# Side-chain swaps in a nanobody against a KTSC domain protein

The target was a bacterial KTSC domain-containing protein.

Target sequence: MEMISVNSSHIEAIGYDEDKAVLIIEFLSGAAYEYYDIPSYMFDELMSADSKGTYANENLYKRLGQSRIR

Starting nanobody (both chains numbered sequentially): QVQLVESGGGLVQAGGSLRLSCAVSGRDLSRSILGWFRQAPGKEREFVATIIWRDGATLYADSVKGRFTISRDTAKNMVFLQMNSLKIEDTALYYCAVREKPSYRSLVRAGKYDYWGQGTQVTVSS

In silico complex, binder last:
């Protein structure tokens, strides 16, 4: 999975597997999380957001379908 | 019309450095994604690096990560590829490409890029 390095106050990189509908966020802290059942339009919205942290907080961080992977 | 002009290629010894430039004209890049691809003789065009123009987010091929840096100058509509620690395997014709669609998927796929330059040759010798 290709991890795109982004400019954000707490996100280091974002990756998306369209076939599995899995989004990965790597944080500047060193932690990484997988988010399940993410449609491609949400990935595109996240990548185009003015604040990726705000978008993720409103749409991703509170979802039950997630796992910490590092 | 959209024109992409690469420059900065040449002959360099292994371990050396080169900086490639790509001047883009005829297009507002604010919603564009720009990439560098390369092609060695007899091989398919290979992804090297991409940059999202709007915010500077980047992606690199594993083979170049840590050695190559893509950057942009938004005032001059230019994209650069700084290539350090060059290897013989980096020998190729290097192309600059522009993708206009606002999708952030399949950034490594050459077929997703709409406009291409003529290429600049990089030759790494032992």
């Amino acid at each position: 999975m290709e991890m795109i390095s982004v400019n954000s106050s707490h996100i280091e990189a974002i990756g998306y597997d369209e076939d599995k509908a899995v989004l990965i966020i790597e944080f500047l802290s060193g932690a990484a999380y997988e988010y399940y059942d993410i449609p491609s339009y949400m990935f595109d919205e996240l990548m185009s957001a003015d604040s990726k942290g705000t978008y993720a907080n409103e749409n991703l961080y509170k979802r039950l379908g997630q796992s910490r992977i590092r | 019309q959209v024109q992409l002009v690469e420059s900065g290629g040449g002959l360099v010894q292994a371990g050396g450095s080169l900086r490639l430039s790509c001047a883009v004209s005829g297009r507002d890049l604010s919603r564009s994604i720009l990439g560098w691809f390369r092609q060695a003789p007899g091989k398919e065009r290979e992804f090297v690096a991409t940059i999202i123009w709007r915010d500077g987010a980047t992606l690199y091929a594993d083979s170049v990560k840590g050695r190559f840096t893509i950057s942009r100058d938004t005032a001059k509509n230019m994209v650069f590829l700084q290539m350090n620690s060059l290897k013989i395997e980096d020998t190729a014709l290097y192309y600059c490409a522009v993708r206009e669609k606002p999708s952030y998927r399949s950034l490594v796929r050459a077929g997703k890029y709409d406009y291409w330059g003529q290429g600049t040759q990089v030759t790494v010798s032992s």

All structures and binding outcomes here were computed, and none was measured in an assay.

## 1. Ser106→Arg

Ser106, in the binder's CDR3, had no steady hold on the target. The swap was predicted to stabilize the complex, and this variant became the template. Arginine formed a salt bridge with target Glu18, probably putting its length and positive charge to use.

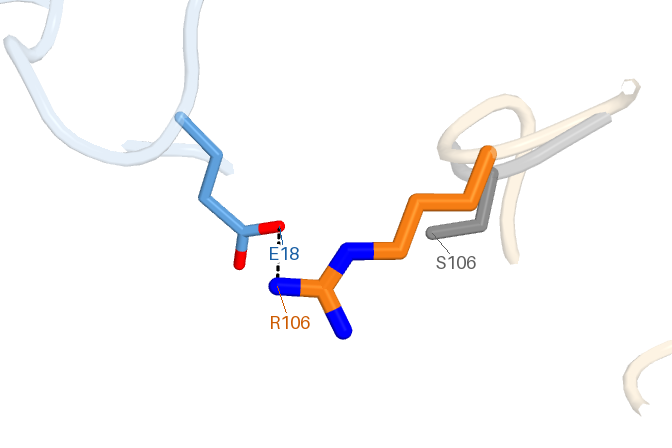
Ser106→Arg beside target Glu18, with the old side chain gray, the new one orange and target residues blue. Each close-up shows one of several predicted models, with close polar atoms joined by dashes; only those that persist from model to model count as bonds in the text.

## 2. Arg54→Lys, Thr58→Gly, Tyr104→Phe

In CDR2, Arg54 bonded to target Asp50 and the Ser48 backbone, while Thr58 paired backbones with target Ser5. CDR3's Tyr104 lay against the target's helical Phe43, Asp44, Met47 and Ser48, also hydrogen-bonding to Asp44 through its backbone. Together the swaps were a large predicted downgrade. All those contacts survived, leaving the loss unexplained.

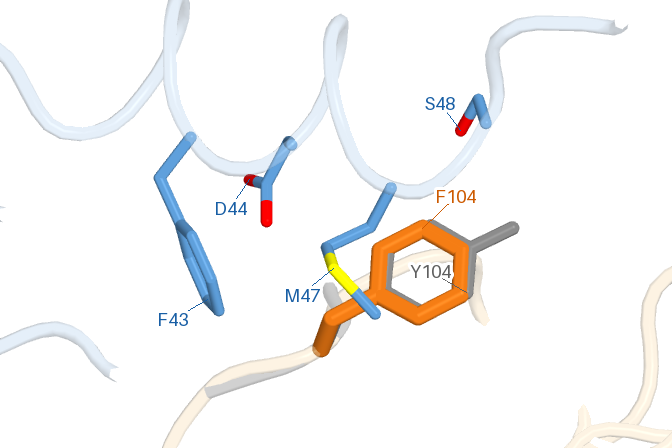
Tyr104→Phe against target Phe43, Asp44, Met47 and Ser48.

## 3. Tyr104→Gly

This swap removed the ring resting on that helical patch. Against the template, it likely lost heavily on binding. No reliable pose emerged, suggesting that the ring anchored the binder.

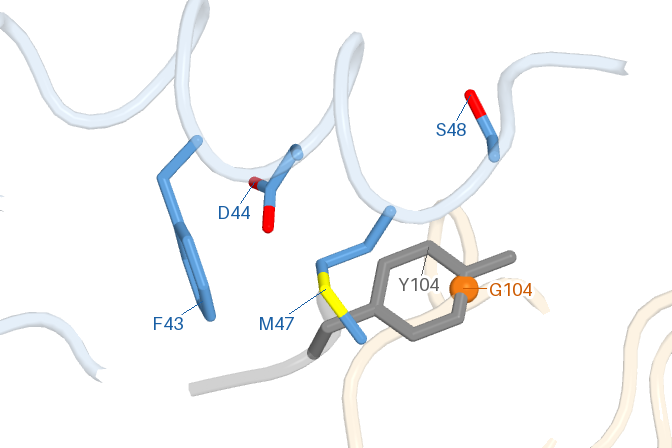
Tyr104→Gly laid onto the template's pose, with target Phe43, Asp44, Met47 and Ser48.

## 4. Arg54→Lys, Asp55→Asn, Ser103→Ala

Next to Arg54 and its bridge to target Asp50, binder Asp55 paired with target Lys52 and made a backbone hydrogen bond to Asn7. CDR3's Ser103 only grazed target Asp44. Predicted binding deteriorated. Lys54 and Ala103 preserved their predecessors' contacts, but neutral Asn55 traded the salt bridge for a hydrogen bond to the target's Met47 backbone. That lost charge pair was a plausible, though unisolated, cause.

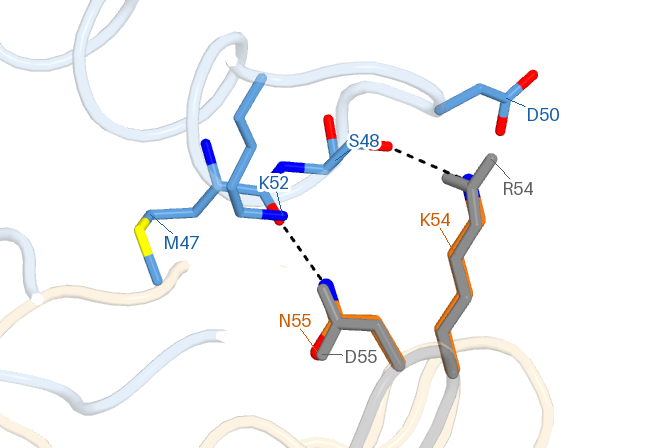
Asp55→Asn and Arg54→Lys near target Met47, Ser48, Asp50 and Lys52.

## 5. Leu59→Arg

CDR2's Leu59 leaned on target Glu2. In the prediction, the swap made the binder far less sticky. Despite the acid nearby, the variant found no dependable pose, so this spot may have suited compact nonpolar packing better than a long, charged chain.

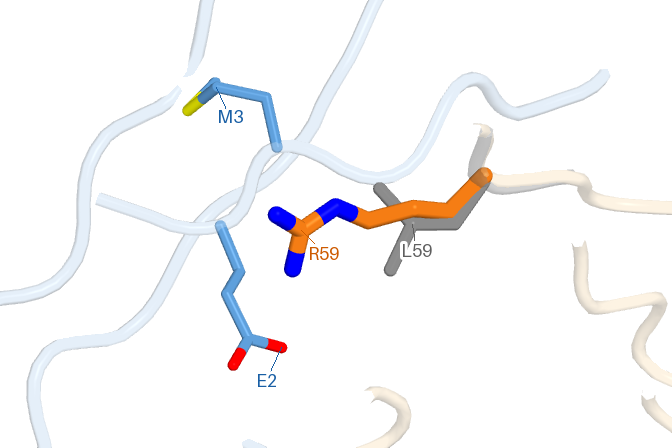
Leu59→Arg near target Glu2 and Met3.

## 6. Asp55→Ser, Leu59→Glu, Ser103→Asn

These binder residues had bridged to target Lys52, rested on Glu2 and brushed Asp44, respectively. The modelled interface weakened sharply, and the pose became uncertain. Losing a salt bridge and placing an acid beside target Glu2 could both have contributed.

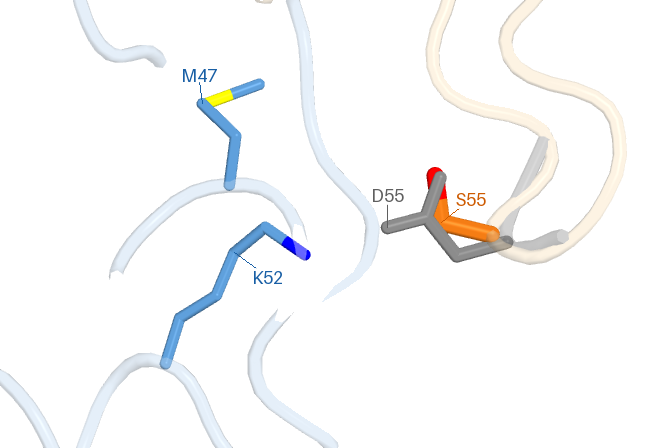
Asp55→Ser laid onto the template's pose, with target Met47 and Lys52.

## 7. Thr58→Ile, Tyr104→Arg, Arg105→Thr

Thr58 held the backbone of target Ser5, and Tyr104 covered the helical patch. Binder Arg105 lay against target Tyr16, Glu18, Ser40 and Phe43, forming salt bridges with Glu18 and Asp44. The swaps were predicted to destabilize the complex severely. No convincing pose remained, probably because the two most connected CDR3 side chains went at once.

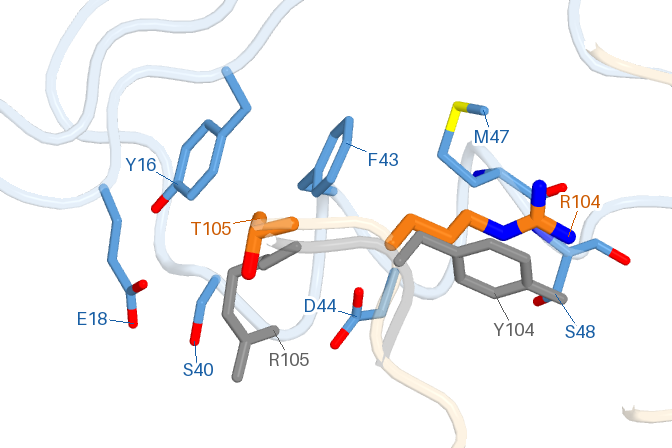
Arg105→Thr and Tyr104→Arg laid onto the template's pose, with target Tyr16, Glu18, Phe43, Asp44 and Met47.

## 8. Tyr104→Leu

Here an aliphatic side chain replaced the ring that touched target Phe43 and Met47. This was a major computed downgrade, with no trustworthy pose. Hydrophobicity alone seemed insufficient, perhaps because leucine lacked tyrosine's broad face and reach.

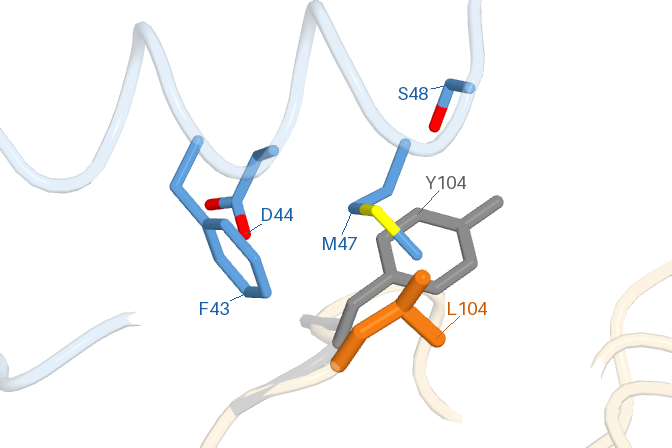
Tyr104→Leu beside target Phe43, Asp44, Met47 and Ser48.

## 9. Arg31→Lys, Arg54→Lys, Val108→Ser

CDR1's Arg31 made no lasting contact, Arg54 held target Ser48 and Asp50, and CDR3's Val108 sat against target Glu2. The variant likely won on binding by a wide margin and became the template.

Lys31 stayed free, and Lys54 kept both bonds. Ser108 hydrogen-bonded to target Glu2 through both backbone and side chain, while binder Arg106 gained a backbone bond to the same residue. A small polar group plausibly suited that site better than valine, although the swap was never tested alone.

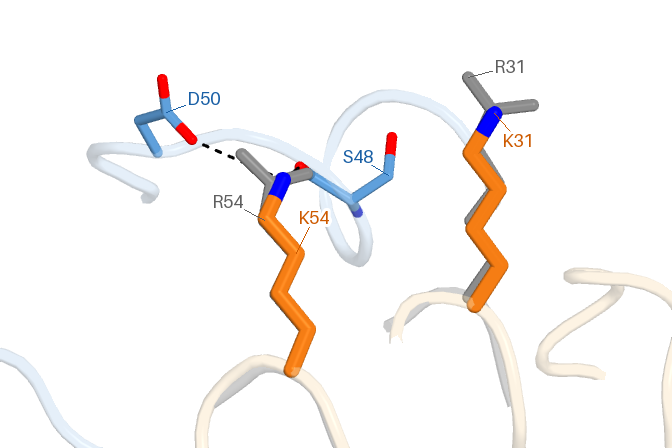
Arg54→Lys and Arg31→Lys, with target Ser48 and Asp50.

## 10. Lys54→Arg, Gly56→Ala, Pro102→Thr

Lys54 bound target Ser48 and Asp50, whereas binder Gly56 and Pro102 only skimmed target Asn7 and Asp44, respectively. Predicted binding persisted essentially unchanged, so the template stayed. Arg54 kept both bonds, though close to the like-charged target Lys52, and the other two contacts remained marginal. Either base appeared workable at position 54.

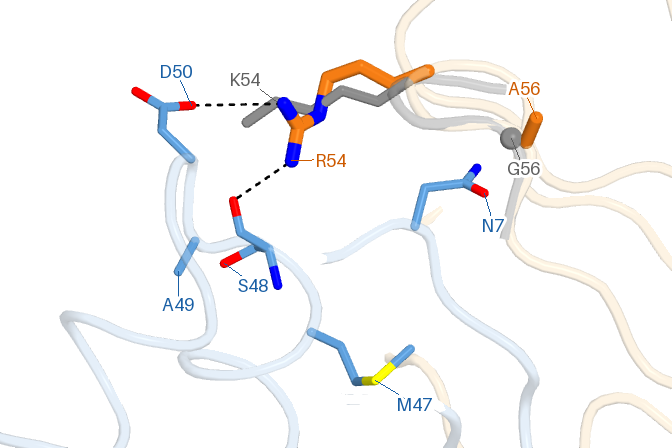
Lys54→Arg and Gly56→Ala near target Asn7, Met47, Ser48 and Asp50.

## 11. Asp55→Ser, Thr58→Gln, Ser103→Asp

Asp55 engaged target Asn7 and Lys52, Thr58 paired with Ser5, and Ser103 lay at the edge of Asp44. The swaps left the binder less sticky in the prediction. Gln58 kept the backbone pairing and Asp103 stayed peripheral, but Ser55 scarcely reached either partner, and binder Lys54 lost its bond to target Ser48. The missing aspartate may have loosened this part of CDR2.

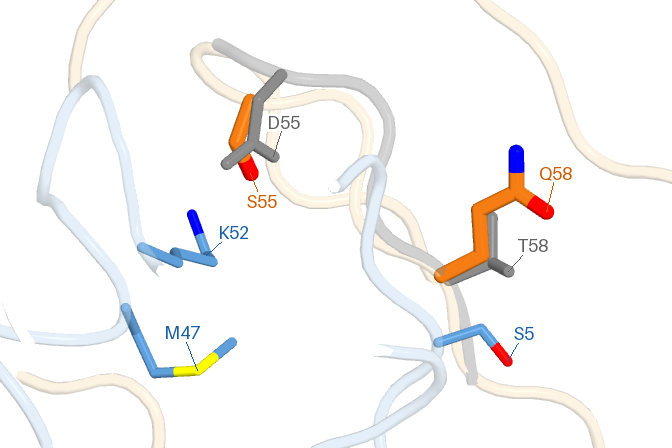
Asp55→Ser and Thr58→Gln near target Ser5, Met47 and Lys52.

## 12. Asp28→Thr

CDR1's Asp28 had no regular partner on the target. The swap left the modelled interface intact, with no clear gain, and was set aside. Threonine found no partner either, which probably explained the tie.

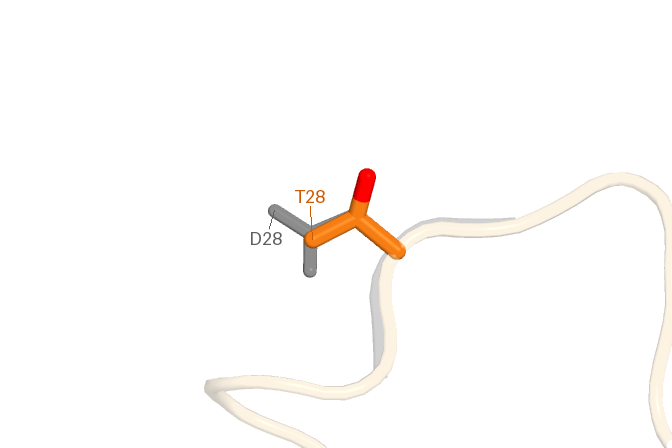
Asp28→Thr, with no target residue close enough to draw.

## 13. Tyr104→Arg, Arg106→Lys, Ser108→Val

Tyr104 occupied the helical patch, while Arg106 and Ser108 hydrogen-bonded to target Glu2. The computed complex was greatly destabilized, and its pose was unresolved. Giving up both the ring and the serine hydroxyl was a likely reason, though the three effects could not be separated.

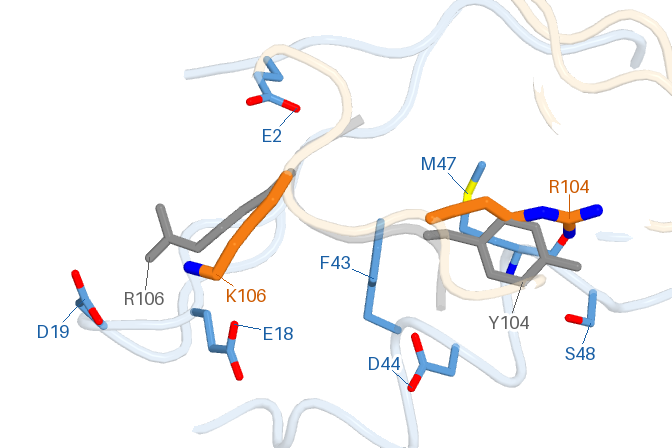
Tyr104→Arg and Arg106→Lys near target Glu2, Glu18, Phe43, Asp44 and Met47.

## 14. Asp55→Ser, Tyr104→Arg, Arg105→Ser

Asp55 paired with target Lys52, Tyr104 covered Phe43 and Met47, and Arg105 bridged Glu18 and Asp44. This was a steep predicted downgrade, without a credible pose. The new arginine apparently could not compensate for the lost ring and charge pairs.

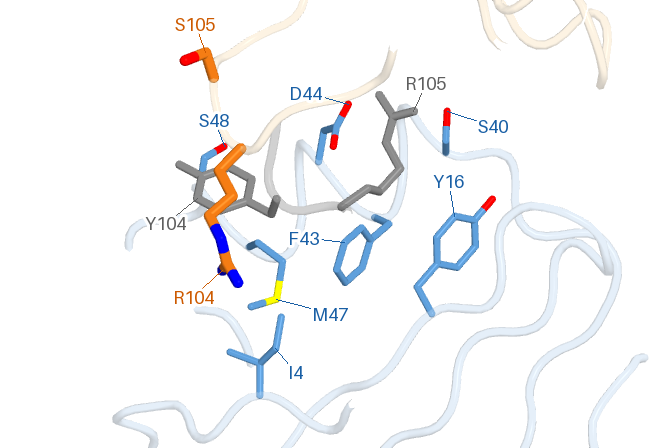
Tyr104→Arg and Arg105→Ser near target Tyr16, Ser40, Phe43, Asp44 and Met47.

## 15. Lys101→Val

CDR3's Lys101 made no consistent target contact. Against the template, the swap likely lost badly on binding. The pose became unreliable, a result the contacts did not explain.

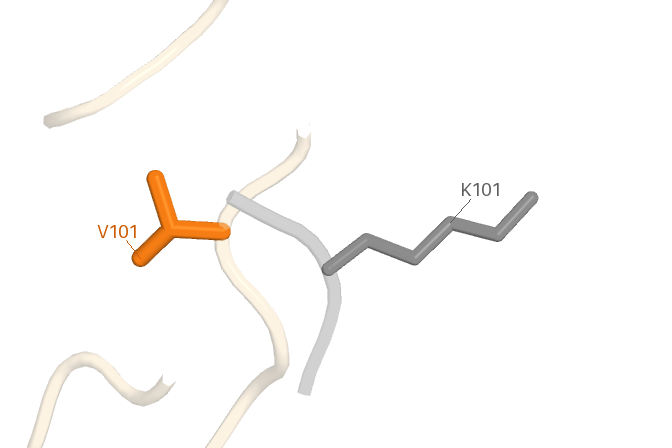
Lys101→Val laid onto the template's pose, with no target residue close enough to draw.

## 16. Leu59→Phe, Arg105→Ser, Leu107→Ala

Leu59 touched target Glu2, and Arg105 bridged Glu18 and Asp44. CDR3's Leu107 nestled against target Ile4 and made a backbone bond to Glu2. Predicted binding deteriorated drastically, leaving no firm pose. Shortening two CDR3 side chains probably sacrificed charge pairing and nonpolar packing, while the role of Phe59 was unclear.

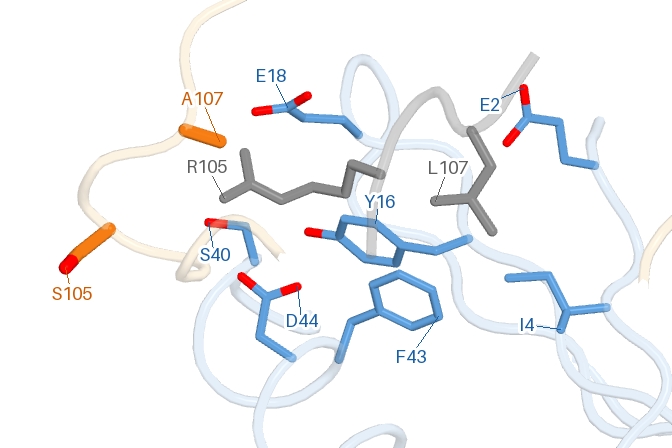
Arg105→Ser and Leu107→Ala laid onto the template's pose, with target Glu2, Ile4, Tyr16, Glu18 and Asp44.

## 17. Asp28→Thr, Lys101→Val, Gly111→Glu

None of these binder residues, one in CDR1 and two in CDR3, steadily touched the target. Together the swaps made the binder stickier in the prediction, and the variant became the template. The replacements made no steady contacts either, so the cause was not evident. Since Thr28 alone had tied and Val101 alone had lost heavily, Glu111 or the combination may have acted indirectly.

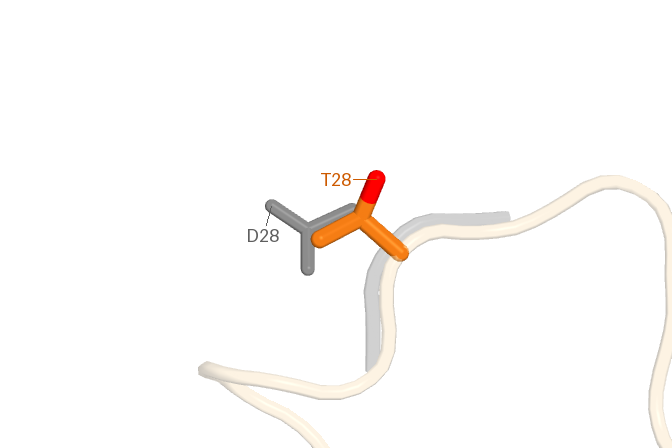
Asp28→Thr, with no target residue within drawing range.

## 18. Ala57→Ser

CDR2's Ala57 rested on target Val6. The modelled interface was about as strong after the swap, and the template was retained. Serine made the same contact, suggesting that either small side chain fitted.

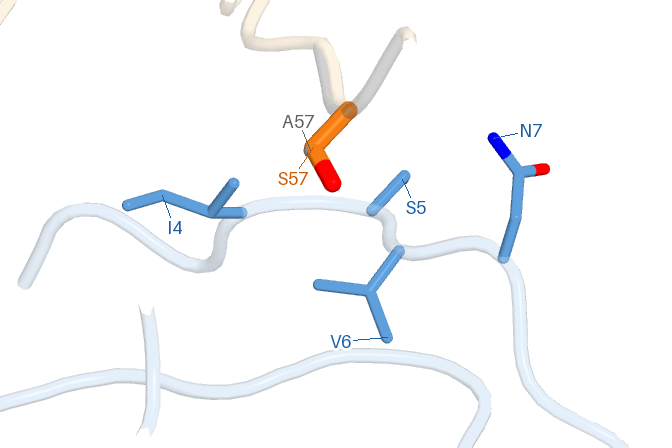
Ala57→Ser beside target Ile4, Ser5, Val6 and Asn7.

## What the predictions favored

The best design was variant 17, with a confidently modelled interface and far better predicted binding than the start. It carried Asp28→Thr, Arg31→Lys, Arg54→Lys, Lys101→Val, Ser106→Arg, Val108→Ser and Gly111→Glu.

Final sequence: QVQLVESGGGLVQAGGSLRLSCAVSGRTLSKSILGWFRQAPGKEREFVATIIWKDGATLYADSVKGRFTISRDTAKNMVFLQMNSLKIEDTALYYCAVREVPSYRRLSRAEKYDYWGQGTQVTVSS

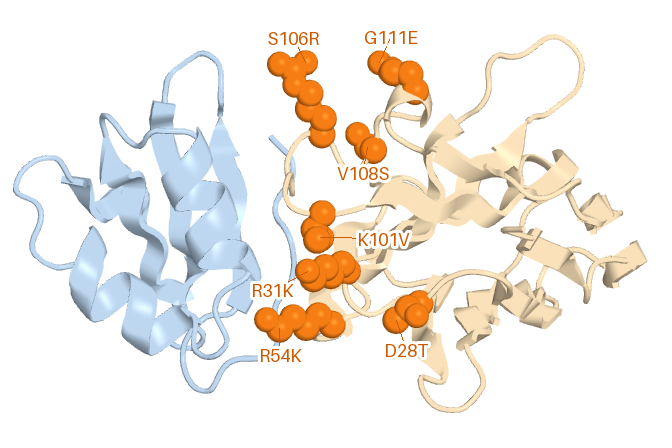
The final complex, with the target pale blue, the binder pale orange and side chains that differ from the start as orange spheres.

In CDR3, the predictions favored tyrosine at 104 against target Phe43 and Met47, arginine at 105 for Glu18 and Asp44, and another arginine at 106 for Glu18. The best design also placed Leu107 on target Ile4 and a small polar Ser108 at Glu2, which all three binder backbones from 106 to 108 hydrogen-bonded.

In CDR2, they favored a base at 54 for target Asp50, aspartate at 55 for Lys52, a small residue at 57 on Val6, backbone pairing between 58 and Ser5, and leucine at 59 against Glu2.

The swaps to avoid were those that replaced Tyr104 or put a charge at 59 and, on evidence from combined swaps only, those that shortened Arg105 or neutralized Asp55. Positions outside the interface needed care too, since Val101 was favored only alongside other changes.